A leucine on a loop of the target, a DUF6597 domain-containing protein, sits at the centre of this binding site, where CDR1, CDR2 and CDR3 of a nanobody converge on it. Beside it lie hydrophobic strands and some acidic side chains. Every structure and outcome described here comes from computational prediction, and none has been measured.

Target sequence: MSKYQISYLSKRPLARLNPLIESIWMVTNDAEQSIDGIILPDGKIDLFLFLDEQDHFEIFISGICDEPIRKPAFPKSRMFAVSFYPTAAEYLFKQSFADLRNKRHVFETHFIGFAKRI

Starting nanobody: QVQLVESGGGLVQAGGSLRLSCAASGFTLSDSLVWWYRQAPGKEREWVAAIYLGDDSTWYADSVKGRFTISRDNAKNTVYLQMNSLKPEDTAVYYCNVNRGIARYFYPSYWGQGTQVTVSA

This is the structural model for those sequences.
Amino acid sequence: MSKYQISYLSKRPLARLNPLIESIWMVTNDAEQSIDGIILPDGKIDLFLFLDEQDHFEIFISGICDEPIRKPAFPKSRMFAVSFYPTAAEYLFKQSFADLRNKRHVFETHFIGFAKRI
Amino acid sequence: QVQLVESGGGLVQAGGSLRLSCAASGFTLSDSLVWWYRQAPGKEREWVAAIYLGDDSTWYADSVKGRFTISRDNAKNTVYLQMNSLKPEDTAVYYCNVNRGIARYFYPSYWGQGTQVTVSA
């Protein structure tokens, strides 16, 4: 069996956030190679923060998905995620996520003051 | 020591049915994500159906929705693909793939050797 250098961490949010956020989780690939990964849909809205080894990161949000999503763990990368209950996400971001079903969008400045900050 | 064995393939007339099995030995399937893929000659491998054994959630490719059903038998450590209303386009080698992981992130762990399904007109 090949060695995988994938690690997964999950934490519960602070108690005040439990009604809004189901989990906070991270996938780390410390290997030099991509690993074909899959994220199961669980009826949540996910905010992803992706960090590469060049100190750049991207923020994107995924709507509810009907199918497992292929998501490679790129070499030397981390993917941090916050999984929101759908009604909480719509409240916090002041929008419906129906148009993001099975889609992902790069996070833009119009979401609840989530401005891209350097 | 760890094996996945597909079975149940064969030759069938269009409109017929087959039931494929994916039996695991050397490990327990529970809480795995199991995919059925198929590959026709000269084509890319494509996914067909999946089941998450943690909660029995199932997913199907559009080309097989309503005709194929994926299921499991925990006592036999086996996943099944029931294929009804078969068409010549369903002719392919069918593979079972087991993905293990934690929480929501899964990665490929084991593949079977495949079973041939041939649907004649």

Residues are numbered sequentially along each chain, without an antibody numbering scheme, which makes that leucine target Leu40. All mutations are in the binder. Each variant is built on the running best, initially the starting nanobody, and compared with it.

## Arg104Tyr and Tyr105Trp

Q: In CDR3, Arg104 forms salt bridges with target Asp42 and Asp46, while Tyr105 nestles against target Val27, Gly37, Ile39 and Met79. Is binding lost with Arg104Tyr and Tyr105Trp?

A: Yes, predicted binding declines, and the starting design stays. The variant cannot be placed reliably on the target. Lost charge pairing or crowding by tryptophan could be responsible.

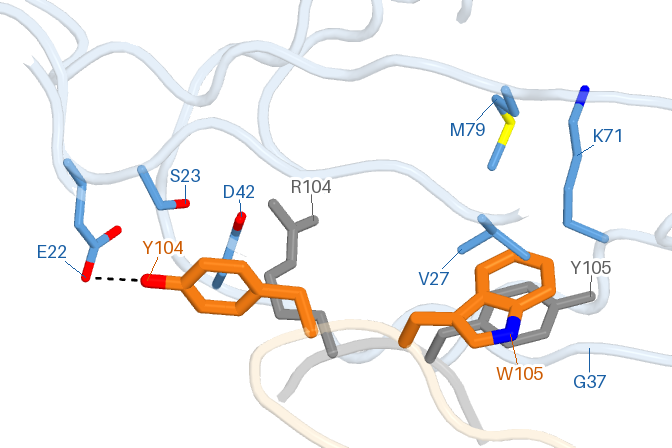
Arg104Tyr and Tyr105Trp, with old side chains gray, new ones orange, and target residues, including Val27, Asp42 and Met79, blue. Throughout, dashed lines are the polar contacts of just the one model drawn; the text goes by what most predictions agree on, which may be fewer bonds.

## Ala103Gly

Q: Ala103 in CDR3 rests against target Tyr8. What does Ala103Gly do to the strength of the complex?

A: It is predicted to strengthen it, and the mutation is carried forward. Glycine only grazes target Tyr8, but binder Ile102 now reaches target Ser7. Removing the methyl group may let the loop settle more comfortably.

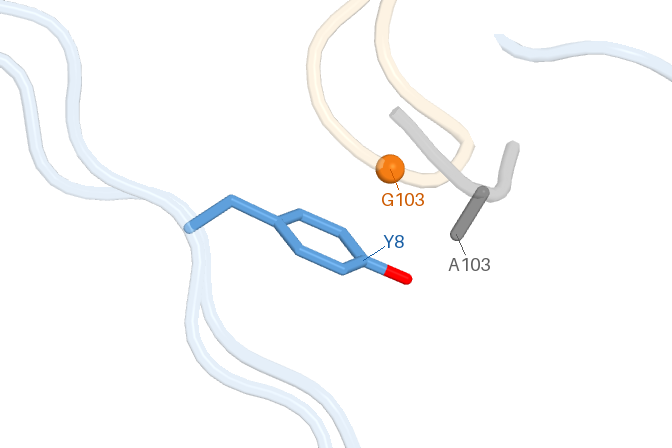
Ala103Gly beside target Tyr8.

## Gly103Leu and Tyr105Arg

Q: Gly103 skims target Tyr8, and Tyr105 occupies the hydrophobic pocket around target Val27 and Ile39. Is the variant with Gly103Leu and Tyr105Arg worth pursuing for binding?

A: No, it is predicted to bind far worse, with no dependable docked arrangement. Leucine may hinder the loop, and arginine would bring charge into a nonpolar pocket, but their effects cannot be separated.

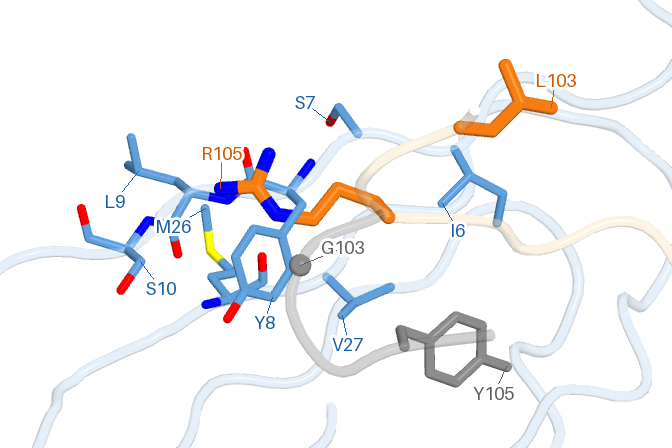
Gly103Leu and Tyr105Arg laid onto the earlier design's pose, near target Ile6, Tyr8 and Val27.

## Ile102Val

Q: Ile102 in CDR3 lies along target Ile6, Ser7 and Tyr8. Would the Ile102Val variant be a stronger or a weaker candidate for binding?

A: Neither; it seems equivalent in the prediction, so isoleucine stays. The shorter valine touches only target Tyr8, suggesting that the other contacts add little.

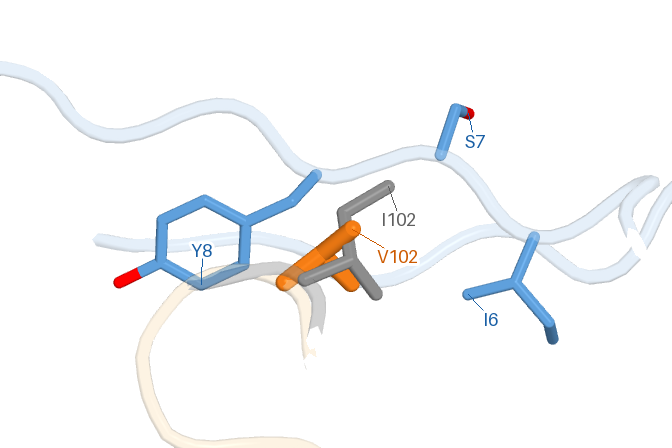
Ile102Val alongside target Ile6, Ser7 and Tyr8.

## Gly103Phe and Arg104Ile

Q: Gly103 sits by target Tyr8. Arg104, besides its salt bridges, touches target Trp25 and hydrogen-bonds to target Ser83 and the Leu40 backbone. Is Gly103Phe with Arg104Ile expected to enhance or reduce affinity?

A: It is expected to reduce it greatly, and no trustworthy pose emerges. Isoleucine cannot reproduce arginine's polar network, and phenylalanine may be too bulky for its place in the loop.

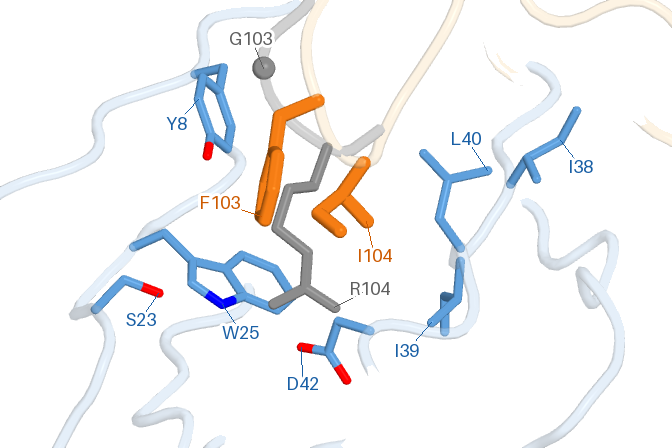
Gly103Phe and Arg104Ile near target Tyr8, Trp25, Leu40 and Asp42.

## Tyr52Arg

Q: Tyr52 in CDR2 leans on target Leu40. How does Tyr52Arg compare with the running best?

A: It probably underperforms, by a wide computed margin. Arginine still reaches target Leu40, while binder Tyr105 gains target Ile6 and binder Tyr107 loses target Ile35. These shifts hardly explain so large a drop, but an aromatic ring plausibly covers leucine better than a flexible, charged chain does.

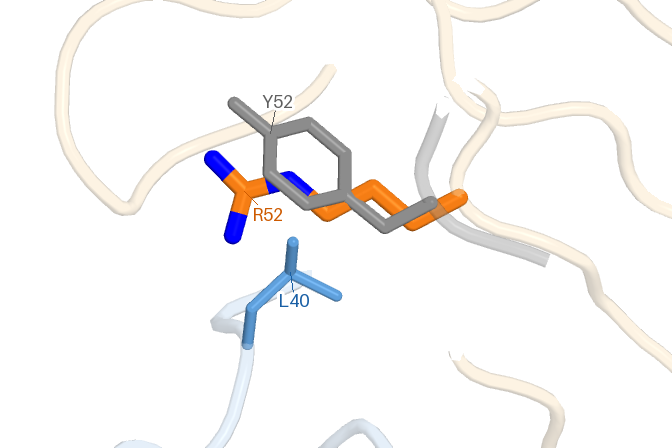
Tyr52Arg next to target Leu40.

## Gly103Met

Q: Gly103 has no side chain and scarcely meets target Tyr8. Is binding lost with Gly103Met?

A: Yes, predicted binding declines steeply. Methionine does lie against target Tyr8, but binder Ile102 loses target Ser7. Since glycine also beats alanine, smallness or backbone freedom seems to matter more here than added contact.

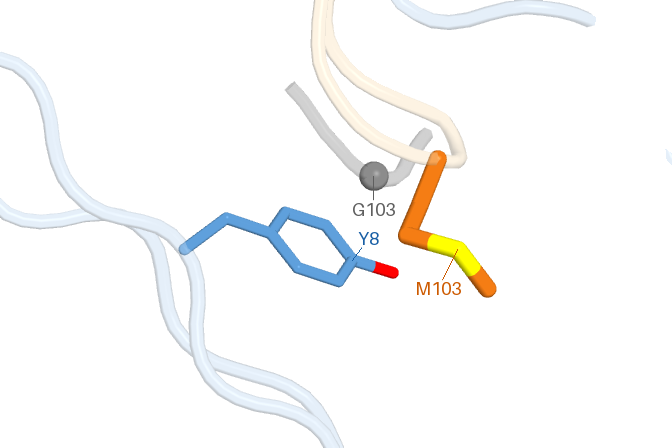
Gly103Met beside target Tyr8.

## Leu33Phe and Gly103Glu

Q: Leu33 in CDR1 touches target Ile38 and Leu40, and Gly103 brushes target Tyr8. What do Leu33Phe and Gly103Glu do to the strength of the complex?

A: They weaken it greatly in the model. Phe33 trades target Ile38 for Pro68. Glu103 hydrogen-bonds to target Tyr8 and Ser10, while binder Ile102 again loses target Ser7. The new bonds may not repay the loss of glycine, though phenylalanine could share the blame.

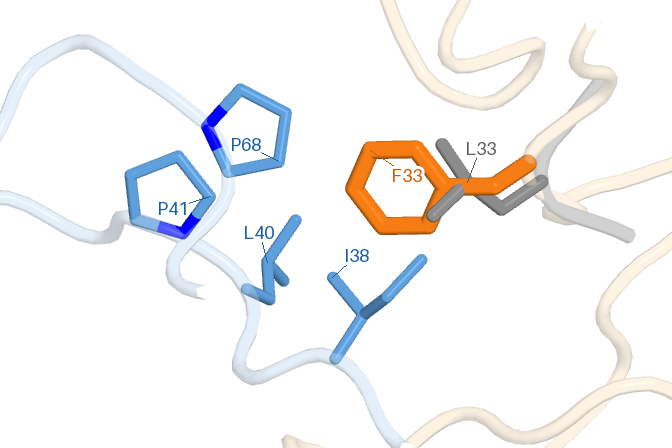
Leu33Phe among target Ile38, Leu40, Pro41 and Pro68.

## Leu33Pro and Ile102Thr

Q: Leu33 meets target Ile38 and Leu40, while Ile102 runs along target Ile6 to Tyr8. Is the variant with Leu33Pro and Ile102Thr worth pursuing for binding?

A: No, its computed binding is far worse and its placement uncertain. Proline removes a backbone hydrogen-bond donor and may distort CDR1, while threonine offers less hydrophobic surface than isoleucine.

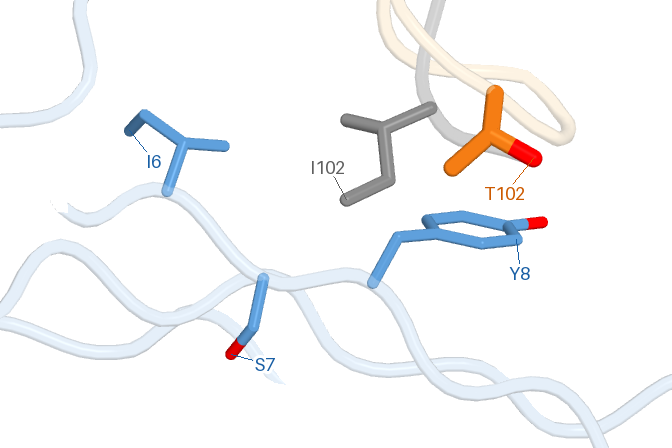
Ile102Thr alongside target Ile6, Ser7 and Tyr8.

## Ile102Tyr and Tyr107Met

Q: Ile102 contacts target Ile6 to Tyr8, and Tyr107, further along CDR3, touches target Tyr4 and Ile35. Would Ile102Tyr with Tyr107Met make a stronger or a weaker candidate?

A: Neither; predicted binding seems equivalent, and the running best stays. Tyr102 keeps target Tyr8, and Met107 lies against target Tyr4, Ile6 and Ile35. Both positions appear to accept other largely hydrophobic side chains, although opposing effects could cancel.

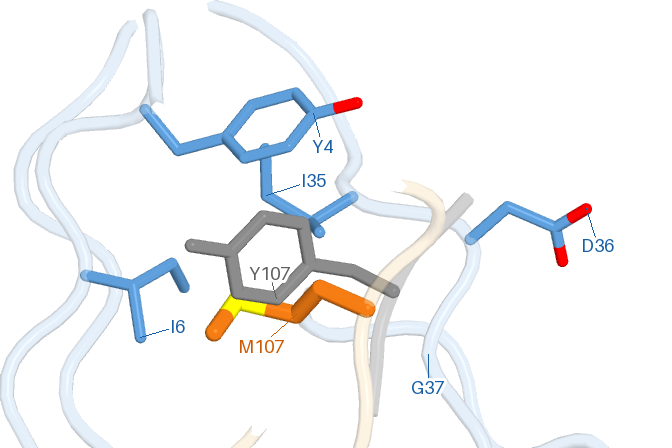
Tyr107Met near target Tyr4, Ile6 and Ile35.

## Trp35Phe and Pro108His

Q: Trp35 in CDR1 covers target Ile38 and Pro68, and Pro108 in CDR3 rests on target Asp36. Is Trp35Phe with Pro108His expected to enhance or reduce affinity?

A: It is expected to enhance it, and both mutations join the running best. Phe35 keeps the same partners, while His108 meets target Tyr4. Binder Leu33 shifts from target Leu40 to Pro68, and binder Tyr105 adds target Ile6 and Ile38. The interface may seat more snugly, though neither mutation can take sole credit. Binder Ile102 loses target Ser7 here too, so that contact seems dispensable.

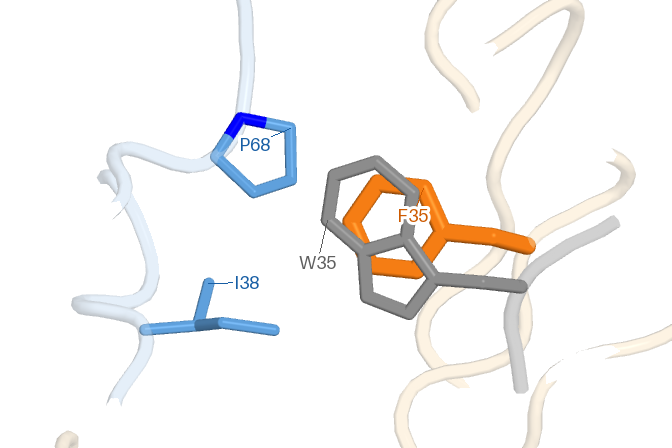
Trp35Phe beside target Ile38 and Pro68.

## Leu33Pro

Q: Leu33 now sits against target Ile38 and Pro68. How does Leu33Pro alone compare with the running best?

A: It is predicted to underperform badly, leaving no reliable pose to inspect. Proline is thus damaging without help from Ile102Thr, probably because it disturbs the backbone and removes leucine's hydrophobic reach.

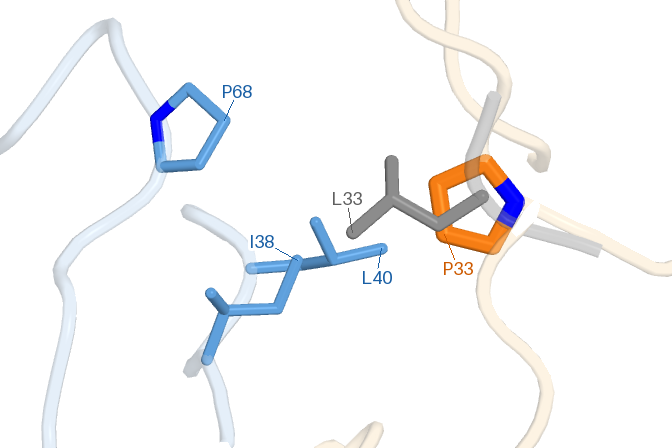
Leu33Pro near target Ile38, Leu40 and Pro68.

## Tyr107Phe

Q: Tyr107 now touches target Tyr4, Ile6 and Ile35. Is binding lost with Tyr107Phe?

A: No, predicted binding is preserved, though without a gain tyrosine stays. Phenylalanine keeps the same neighbours, so the hydroxyl appears to contribute little on this hydrophobic patch.

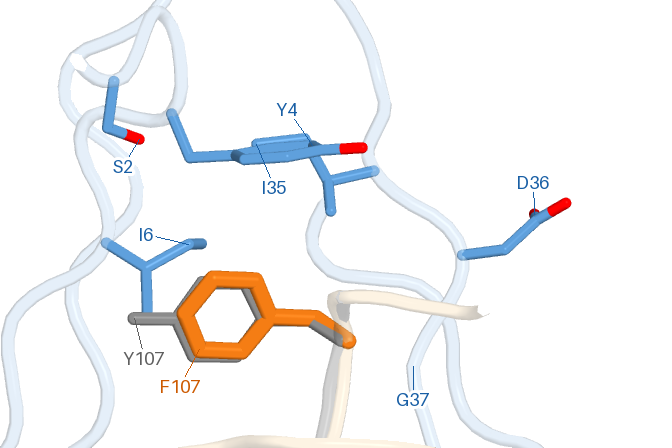
Tyr107Phe with target Tyr4, Ile6 and Ile35.

## Tyr105Leu

Q: Tyr105 is surrounded by target Ile6, Val27, Gly37, Ile38, Ile39 and Ala73, and hydrogen-bonds to the target backbone at Lys71 and Ala73. What does Tyr105Leu do to the strength of the complex?

A: It sharply weakens the modelled complex. Leucine touches only target Tyr8, Val27 and Ile39 and makes neither hydrogen bond. Binder Arg104 also loses a backbone hydrogen bond to target Tyr8. Either poorer filling of the pocket or the missing bonds could explain the drop.

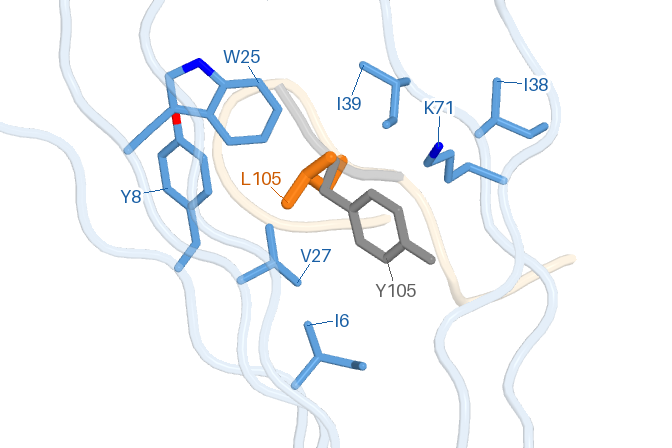
Tyr105Leu among target Tyr8, Val27, Ile39 and Lys71.

## Tyr105Phe

Q: Tyr105 puts its ring in that pocket and its hydroxyl by the target backbone at Lys71 and Ala73. Is the Tyr105Phe variant worth pursuing for binding?

A: Not for binding, which is predicted to be about unchanged, so tyrosine remains. Phenylalanine gives up the hydrogen bonds but keeps most of the packing. Set beside leucine, this suggests that the ring's fit matters much more than the hydroxyl.

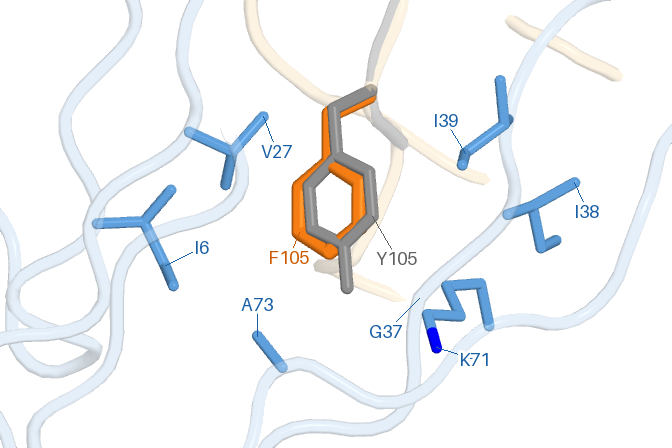
Tyr105Phe among target Ile6, Val27, Ile39 and Ala73.

## Trp59Asn and Arg104Tyr

Q: Trp59 in CDR2 spans target Leu40, Pro41, Glu67 and Pro68, and Arg104 pairs with target Asp42 and Asp46. Would Trp59Asn with Arg104Tyr make a stronger or a weaker candidate?

A: Much weaker, it seems from the prediction, which settles on no convincing arrangement. Asparagine is too small to cover tryptophan's footprint, and tyrosine cannot form the salt bridges. Either loss might be enough.

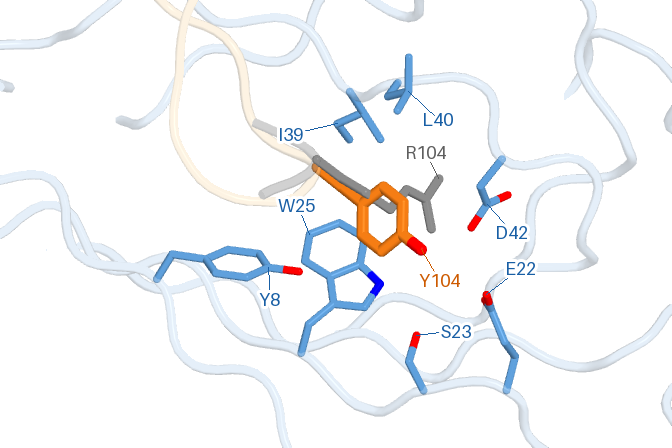
Arg104Tyr near target Trp25, Leu40 and Asp42.

## Phe106Glu and Tyr107Arg

Q: Phe106 in CDR3 pairs backbone to backbone with target Ile38 and rests on target Leu40. Tyr107 meets target Tyr4, Ile6 and Ile35. Is Phe106Glu with Tyr107Arg expected to enhance or reduce affinity?

A: It is expected to reduce it severely, and the binder's position becomes uncertain. Both mutations would put charge against hydrophobic surface, where shedding water is likely to be costly.

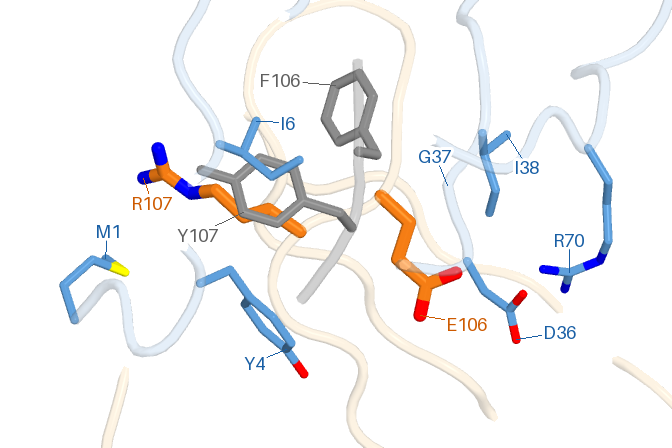
Phe106Glu and Tyr107Arg laid onto the earlier design's pose, near target Tyr4, Ile6 and Ile38.

## Arg100Asn and Tyr105Asp

Q: Arg100 in CDR3 has no consistent target contact, while Tyr105 fills the pocket by target Val27 and Ile39. How does Arg100Asn with Tyr105Asp compare with the running best?

A: It is computed to fall far short, without a credible pose. A short, charged aspartate in the hydrophobic pocket is the likelier cause, although Arg100Asn could alter the loop's shape.

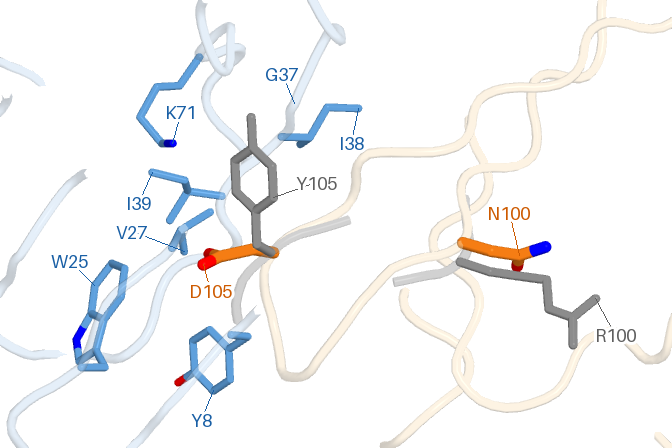
Arg100Asn and Tyr105Asp with target Val27, Ile39 and Lys71.

## Phe106Tyr and His108Asp

Q: Phe106 bonds to the backbone of target Ile38 and touches target Leu40, while His108 lies against target Tyr4. Is binding lost with Phe106Tyr and His108Asp?

A: No, predicted binding is gained, and this variant becomes the running best. Both new residues keep their predecessors' contacts, and binder Tyr105 regains target Met79. A subtle resettling of CDR3 may help, but the contacts do not clearly explain the gain or show which mutation supplies it.

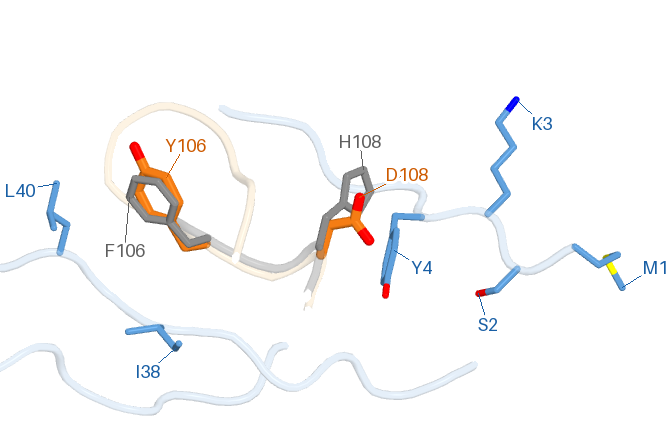
Phe106Tyr and His108Asp near target Tyr4, Ile38 and Leu40.

## What this target wants

The best design overall carries Trp35Phe, Ala103Gly, Phe106Tyr and Pro108Asp. It is predicted to bind far better than the starting nanobody, with moderate confidence in the modelled interface.

Final sequence: QVQLVESGGGLVQAGGSLRLSCAASGFTLSDSLVFWYRQAPGKEREWVAAIYLGDDSTWYADSVKGRFTISRDNAKNTVYLQMNSLKPEDTAVYYCNVNRGIGRYYYDSYWGQGTQVTVSA

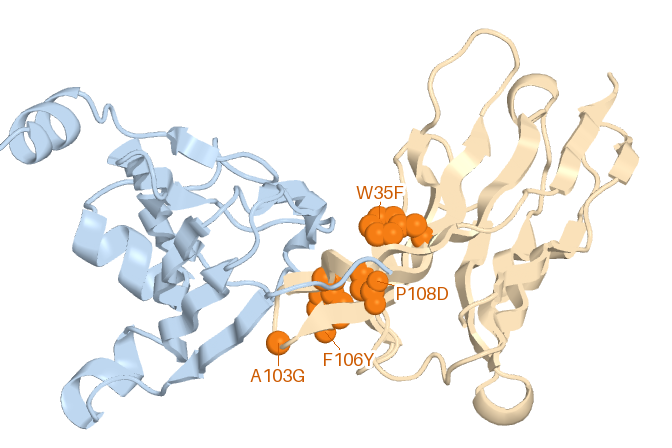
The whole final complex, with the target pale blue, the binder pale orange, and side chains that differ from the start as orange spheres.

The predictions favor a CDR3 with glycine at 103, a tyrosine or phenylalanine ring at 105 to fill the pocket by target Val27 and Ile39, and an aromatic residue at 106 whose backbone pairs with target Ile38. They also favor keeping binder Arg104 against target Asp42 and Asp46, although it is only ever replaced alongside another mutation.

Around target Ile38, Leu40 and Pro68, the favored binder surface is hydrophobic and largely aromatic: Leu33, Phe35, Tyr52 and Trp59. Support for binder Phe35, Trp59, Tyr106 and Asp108 comes only from paired mutations. Binder positions 102 and 107 seem more forgiving, provided they stay largely hydrophobic.

In the binder, the predictions argue against proline at 33, arginine at 52, bulk at 103 and leucine at 105, and, less directly, against charge at 105 through 107.